A binder for the glutaredoxin of Ornithinimicrobiaceae faced a chemically mixed site. Built largely from loops, it set nonpolar side chains beside histidines, arginines and exposed peptide groups, and a small helical protein had to accommodate them together.

The target sequence was: MPRATLLTTTACHLCEDAHQELSRRAGCGELSLEVVAVESDEGRALVATHRPAMFPLVLLDGRPLGHGRLSRRRLDAALRSGKVR

The starting design, a 67-residue minibinder, was: GEKERALRELNRLISRAKEIERKGSPEIRKSAREFIEFSERLLRDRGPLEALKGARVQFAALAANVQ

Here is the predicted structure of the unmutated complex.
């Protein structure tokens, strides 16, 4: 099962939107979801590693899917390719 | 008042993002455009105080990526 990591911060409307969509997919069994706050040690390490230009940052199996507004098209493509399995 | 100051600061951040959009790499330009669109929408939908709060967080990330 693919593992999604959602890197979030406070006061972030796009983060709330992404959390809602990824939670829905997790509930359907399409992925597992880990939510990481930017203020945590893990979150700061992810920022240092990936240097996202916007929040949220979404990783799928450790690889960046994107930052900013979550692209459902990109997510669907990544899940269908089997490369994240 | 506070709303007027928030609007001025928000407009300053949007102006700085427009400069980044003009000068940045393709990836940075896309992110700057997304910042501008998001900030303007949030201003319309939630007003200047909420929009500034969100924009400050996002601009910090954008600016850290500018060389």
């Amino acid at each position: 099962m693919p593992r999604a990591t959602l890197l979030t911060t406070t006061a972030c409307h796009l983060c709330e939107d992404a959390h809602q969509e990824l939670s829905r997919r997790a509930g359907c069994g399409e992925l597992s979801l880990e939510v990481v706050a930017v203020e945590s040690d893990e979150g700061r390490a992810l920022v240092a590693t990936h240097r996202p230009a916007m929040f949220p940052l979404v990783l799928l199996d450790g690889r960046p899917l994107g930052h900013g507004r979550l692209s459902r098209r990109r997510l669907d493509a990544a899940l269908r390719s089997g490369k994240v399995r | 008042g506070e709303k007027e100051r928030a609007l001025r600061e928000l407009n300053r951040l949007i102006s700085r993002a427009k400069e980044i959009e003009r000068k940045g790499s393709p990836e940075i330009r896309k992110s700057a455009r997304e910042f501008i669109e998001f900030s303007e929408r949030l201003l319309r939908d939630r007003g200047p105080l909420e929009a500034l709060k969100g924009a400050r967080v996002q601009f910090a990330a954008l600016a850290a990526n500018v060389q």

All structures and effects on binding described here were computed, and none was measured. Each variant was built from and compared with the best design so far, called the reference. Substitutions were always in the binder, which met the target through its second and third helices.

The first variant changed Gln58 to Val. The glutamine, in the third helix, lay against the target's Met54 and Phe55 and hydrogen-bonded to the Phe55 backbone. With valine swapped in, the design became a far weaker predicted binder. No reliable complex emerged, plausibly because valine had neither the reach nor the polar group for that bond.

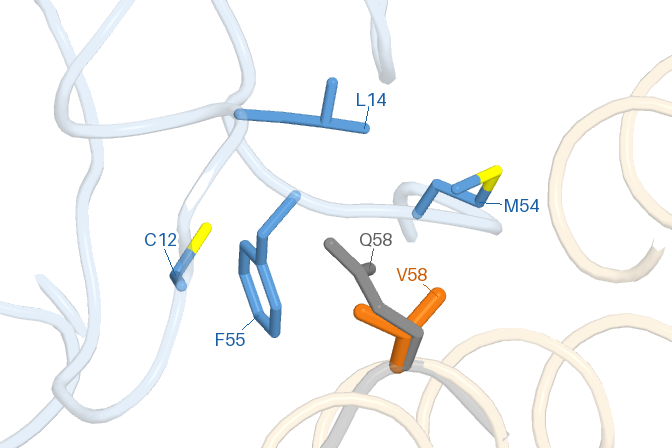
Gln58 to Val, overlaid on the reference pose near the target's Met54 and Phe55, with the old side chain gray, the new one orange and target residues blue. Here and below, any dashes link polar atoms that lie close in one sampled model; a bond that most other predictions lack is treated as absent in the text.

Leu62 to Ala altered a residue whose backbone hydrogen-bonded to that of the target's Ala53. The substitution was expected to weaken binding greatly, and the binder's placement became uncertain. Alanine retained the same backbone groups, so the contacts did not explain the loss.

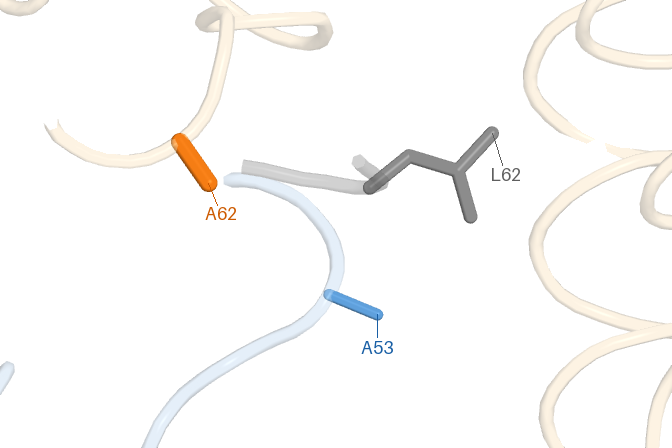
Leu62 to Ala, overlaid on the reference pose beside the target's Ala53.

Lys53 to Glu was paired with Ala64 to Pro. The lysine grazed the target's Ala11, and the alanine's backbone hydrogen-bonded to the target's Arg51. Next to the reference, this variant was predicted to bind far worse, with no dependable pose. Proline may have distorted the third helix, although the charge reversal could also have contributed.

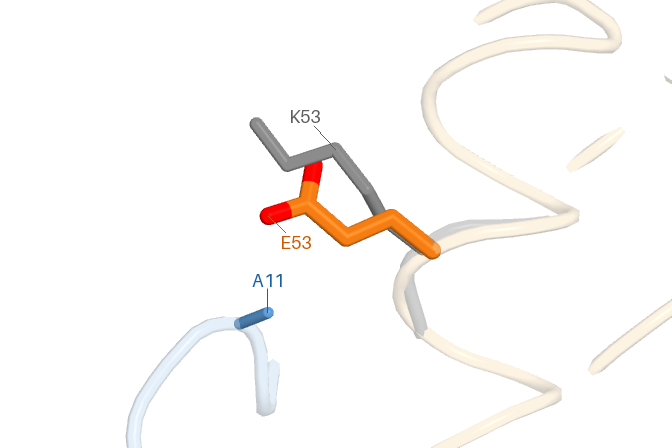
Lys53 to Glu, overlaid on the reference pose beside the target's Ala11.

Near the end of that helix, Asn65 was changed to Val. The asparagine hydrogen-bonded to the backbone of the target's Arg51 and Pro52 and rested on Ala53. Predicted binding went up, and the variant became the reference. Valine packed against Arg51 and Ala53, suggesting that nonpolar contact was worth more here than the amide's hydrogen bonds.

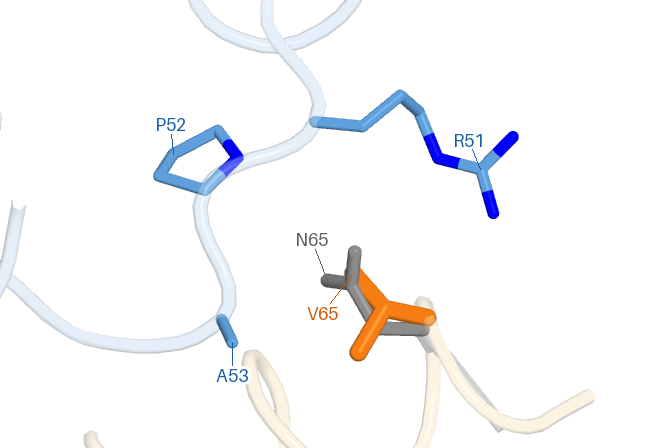
Asn65 to Val beside the target's Arg51, Pro52 and Ala53.

Gln58 to Phe, at the residue bonded to the target's Phe55 backbone, came with Gln67 to Glu, at a terminal residue that brushed the target's Arg51. The result was a much weaker predicted binder without a credible pose. The ring could not supply glutamine's hydrogen bond, a likely cause, though the two effects were not separated.

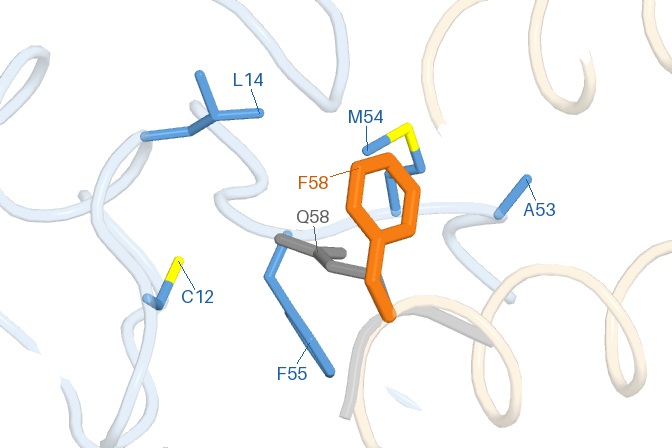
Gln58 to Phe, overlaid on the reference pose near the target's Ala53, Met54 and Phe55.

In the second helix, Arg41 to Glu reversed a positive charge that sat close to the target's Arg69. It was expected to improve binding and was carried forward. Glu41 formed a salt bridge with Arg69, and the binder's Glu34 gained contact with the target's Met54. Trading repulsion for attraction was the probable benefit.

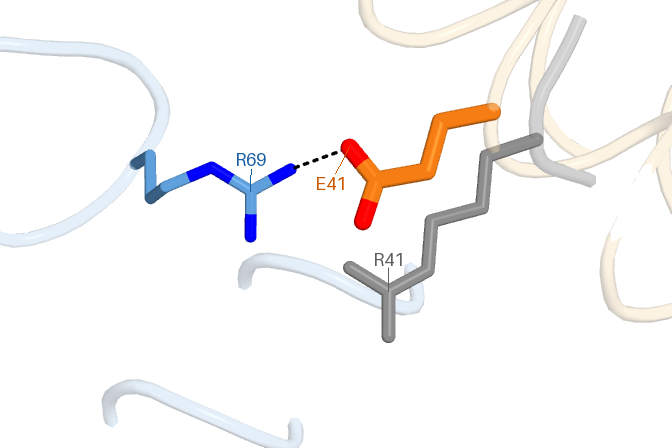
Arg41 to Glu beside the target's Arg69.

Phe38 to Asp replaced a ring that lay on the target's Leu14 and Met54. Compared with the reference, the variant bound far worse in the prediction, and no trustworthy arrangement was found. The short carboxylate presumably gave up the ring's packing without reaching a compensating partner.

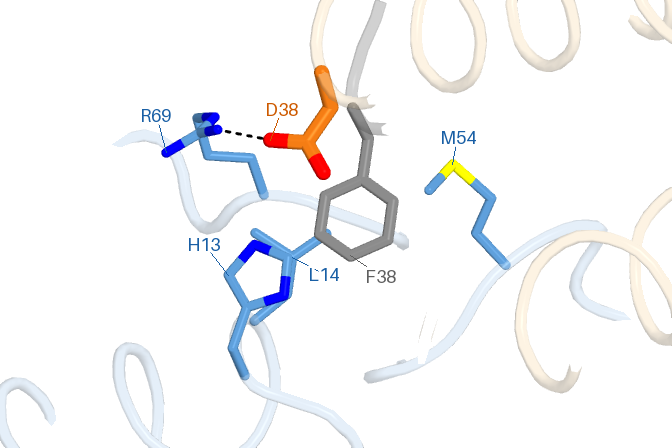
Phe38 to Asp near the target's His13, Leu14, Met54 and Arg69.

Glu34 to Asp was combined with Glu50 to Lys. Glu34 packed on the target's Met54 and hydrogen-bonded to the Arg69 backbone, whereas Glu50 only skimmed the target's His13. With both made, predicted binding fell steeply. Asp34 scarcely reached Met54 and His67, and the binder's Leu42 lost contact with His13. Lys50 gained a salt bridge to the target's Glu16, which apparently could not offset these losses.

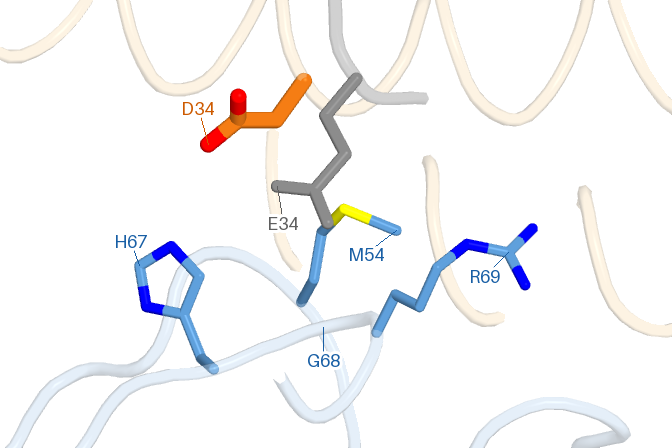
Glu34 to Asp near the target's Met54, His67, Gly68 and Arg69.

Glu34 to Ser and Gln58 to Met together replaced two side chains that touched the target's Met54 and bonded to its backbone, at Arg69 and Phe55 respectively. The design ended up a far weaker predicted binder with no settled pose. Serine was probably too short and methionine lacked an amide, and either might have sufficed.

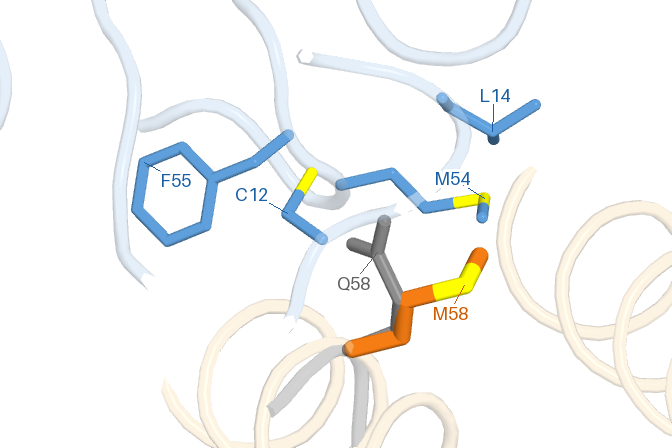
Gln58 to Met, overlaid on the reference pose near the target's Met54 and Phe55.

Leu42 to Phe enlarged a second-helix residue resting on the target's His13. This was expected to weaken binding. The ring still met His13, but Glu34 lost its packing on Met54, hinting that the helix had shifted in this setting.

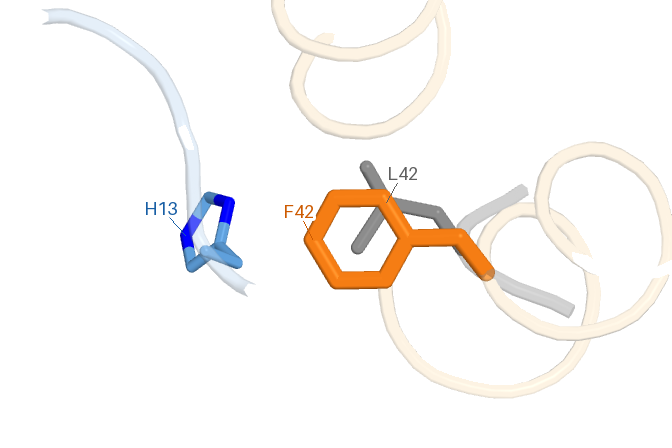
Leu42 to Phe beside the target's His13.

Phe38 to Glu and Leu42 to Tyr were then made together, at the residues covering the target's Leu14 and Met54, and its His13, respectively. Against the reference, the variant was predicted to bind far better, and it took over that role. Glu38 packed along the target's Cys12, His13 and Leu14 and hydrogen-bonded to the backbone of the last two, while Tyr42 spread across Ala11, Cys12 and His13. The binder's Asp45 gained a hydrogen bond to His13 and its Val57 reached the target's Thr9, although the Glu41 salt bridge disappeared.

Backbone NH groups at the start of a helix are good partners for a carboxylate, and glutamate may have reached them where aspartate could not. Neither substitution was tested alone, however.

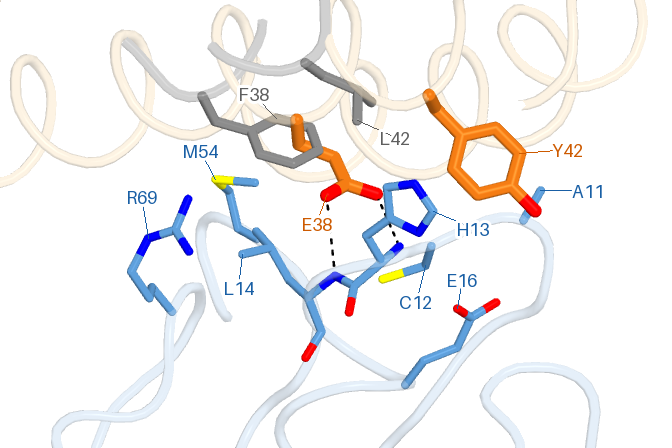
Phe38 to Glu and Leu42 to Tyr near the target's Ala11, Cys12, His13 and Leu14.

Glu27 to Gln accompanied Glu34 to Asp. Glu27 lay on the target's His67, while Glu34 touched Met54 and Arg69 and bonded to the latter's backbone. Predicted binding went down. Gln27 made no lasting contact, and Asp34 kept only Met54. The shorter acid again missed the backbone bond, although the lost His67 contact may also have mattered.

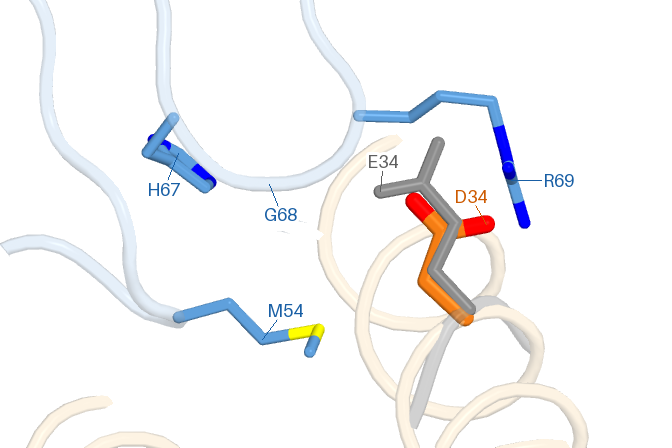
Glu34 to Asp with the target's Met54, His67, Gly68 and Arg69.

Ser31 to Leu was joined by Lys53 to Pro. The serine touched the target's Met54 and hydrogen-bonded to His67, and the lysine lay at the edge of the target's Ala11. These swaps gave a much weaker predicted binder. Leu31 met the target's Ala53 instead, Pro53 had no stable partner, and the binder's Ala61 left Phe55. Both the lost hydrogen bond and a proline within a helix were plausible causes.

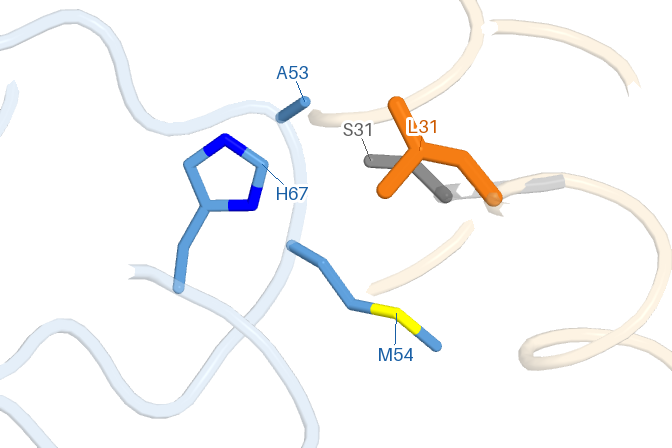
Ser31 to Leu near the target's Ala53, Met54 and His67.

Phe35 to Ile came with Arg46 to His. The phenylalanine packed on the target's Met54, and the arginine lightly touched His13 and Glu16. The pair was expected to improve binding and entered the reference. Ile35 still packed on Met54 and His46 still grazed His13, so the contacts offered no clear explanation.

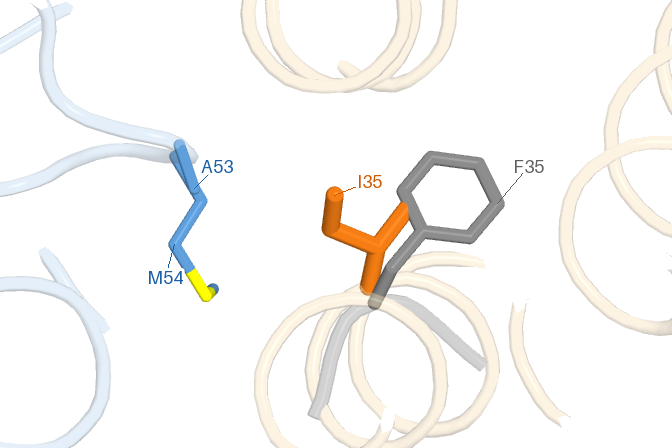
Phe35 to Ile beside the target's Ala53 and Met54.

Lys30 to Arg changed a second-helix residue with no persistent target contact. The variant and the reference were predicted to bind about equally well, and lysine was kept. Arginine preserved the charge and likewise found no steady partner.

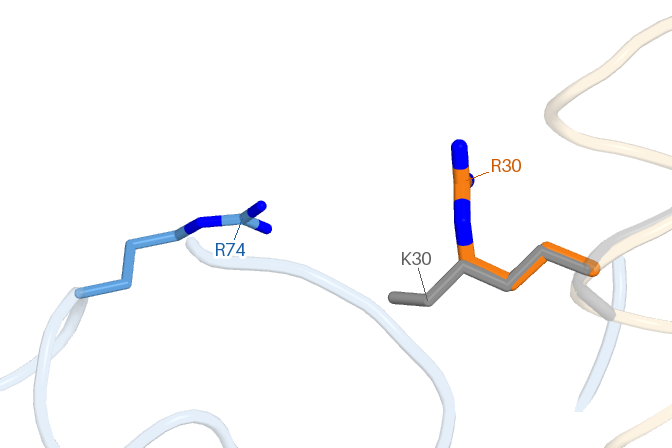
Lys30 to Arg near the target's Arg74.

Tyr42 to Thr and Gln58 to Asn shortened the residue covering the target's Ala11 to His13 and the one bonded to its Phe55 backbone. With both made, predicted binding dropped sharply. Thr42 barely reached His13, Asp45 lost that histidine, and Glu38 lost Cys12. Asn58 kept the backbone bond but packed on Met54 instead of Phe55. The shorter amide may have preserved its bond by displacing the binder, though threonine could have shared the blame.

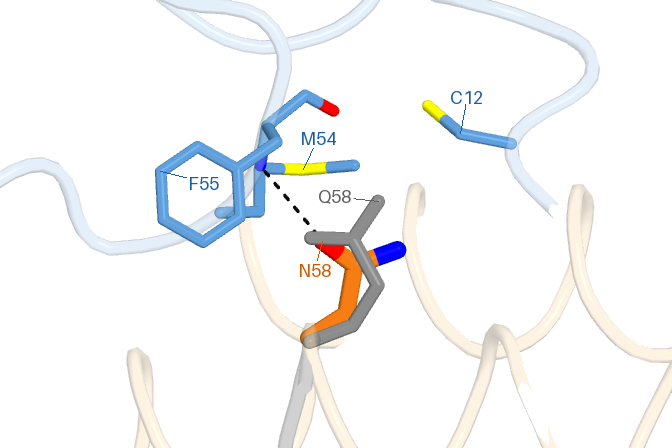
Gln58 to Asn near the target's Cys12, Met54 and Phe55.

Tyr42 to Val, made alone, removed the same ring from the target's Ala11, Cys12 and His13. It left a predicted binder about as strong as the reference, which retained tyrosine. Val42 packed only on His13 and the Asp45 hydrogen bond was lost, while Glu50 picked up Ala11. The ring thus seemed dispensable, pointing indirectly to Glu38 as the larger contributor to the earlier gain.

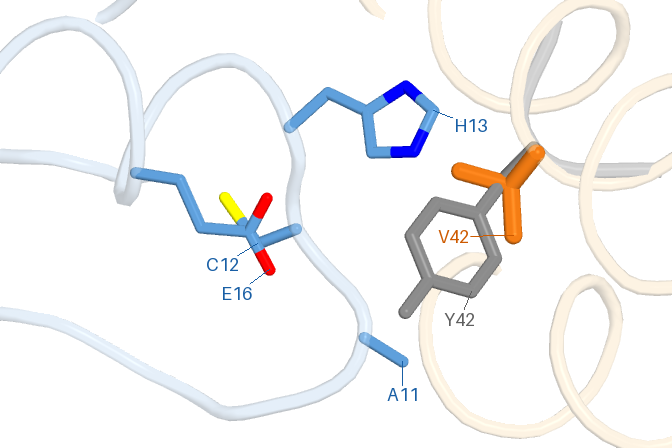
Tyr42 to Val near the target's Ala11, Cys12, His13 and Glu16.

Glu34 to Pro replaced the acid that packed on the target's Met54 and bonded to the Arg69 backbone. It was expected to weaken binding severely. Proline kept the Met54 contact but lost the hydrogen bond, and probably strained the second helix too.

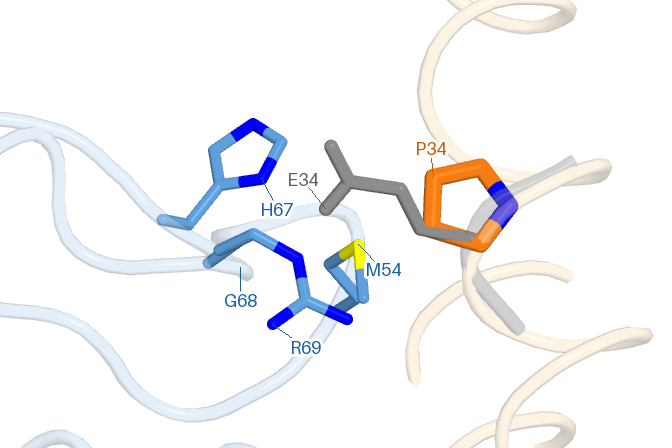
Glu34 to Pro near the target's Met54, His67, Gly68 and Arg69.

The best design overall therefore carried Phe35 to Ile, Phe38 to Glu, Arg41 to Glu, Leu42 to Tyr, Arg46 to His and Asn65 to Val. It was predicted to bind far better than the starting design, through a confidently modelled interface.

Its sequence was: GEKERALRELNRLISRAKEIERKGSPEIRKSAREIIEESEEYLRDHGPLEALKGARVQFAALAAVVQ

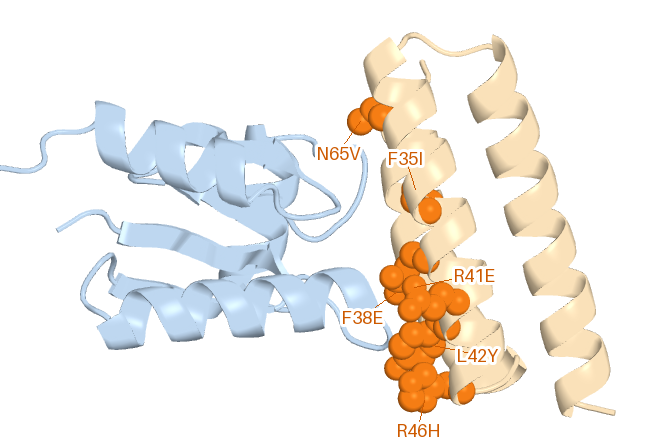
The final complex, with the target pale blue, the binder pale orange and side chains that differ from the start as orange spheres.

Taken together, the predictions favored long polar side chains that reached the target's backbone: the binder's Glu38 at His13 and Leu14, Gln58 at Phe55, and Glu34 at Arg69. Around these they favored nonpolar packing, with Ile35 on the target's Met54, Val65 on its Arg51 and Ala53, and tyrosine or valine at position 42 on His13. Leu62 was best retained, as was, less certainly, Ser31 with its bond to the target's His67. The predictions disfavored a positive charge at position 41, shortened or nonpolar replacements for Glu34 and Gln58, aspartate at position 38, and proline in either contacting helix.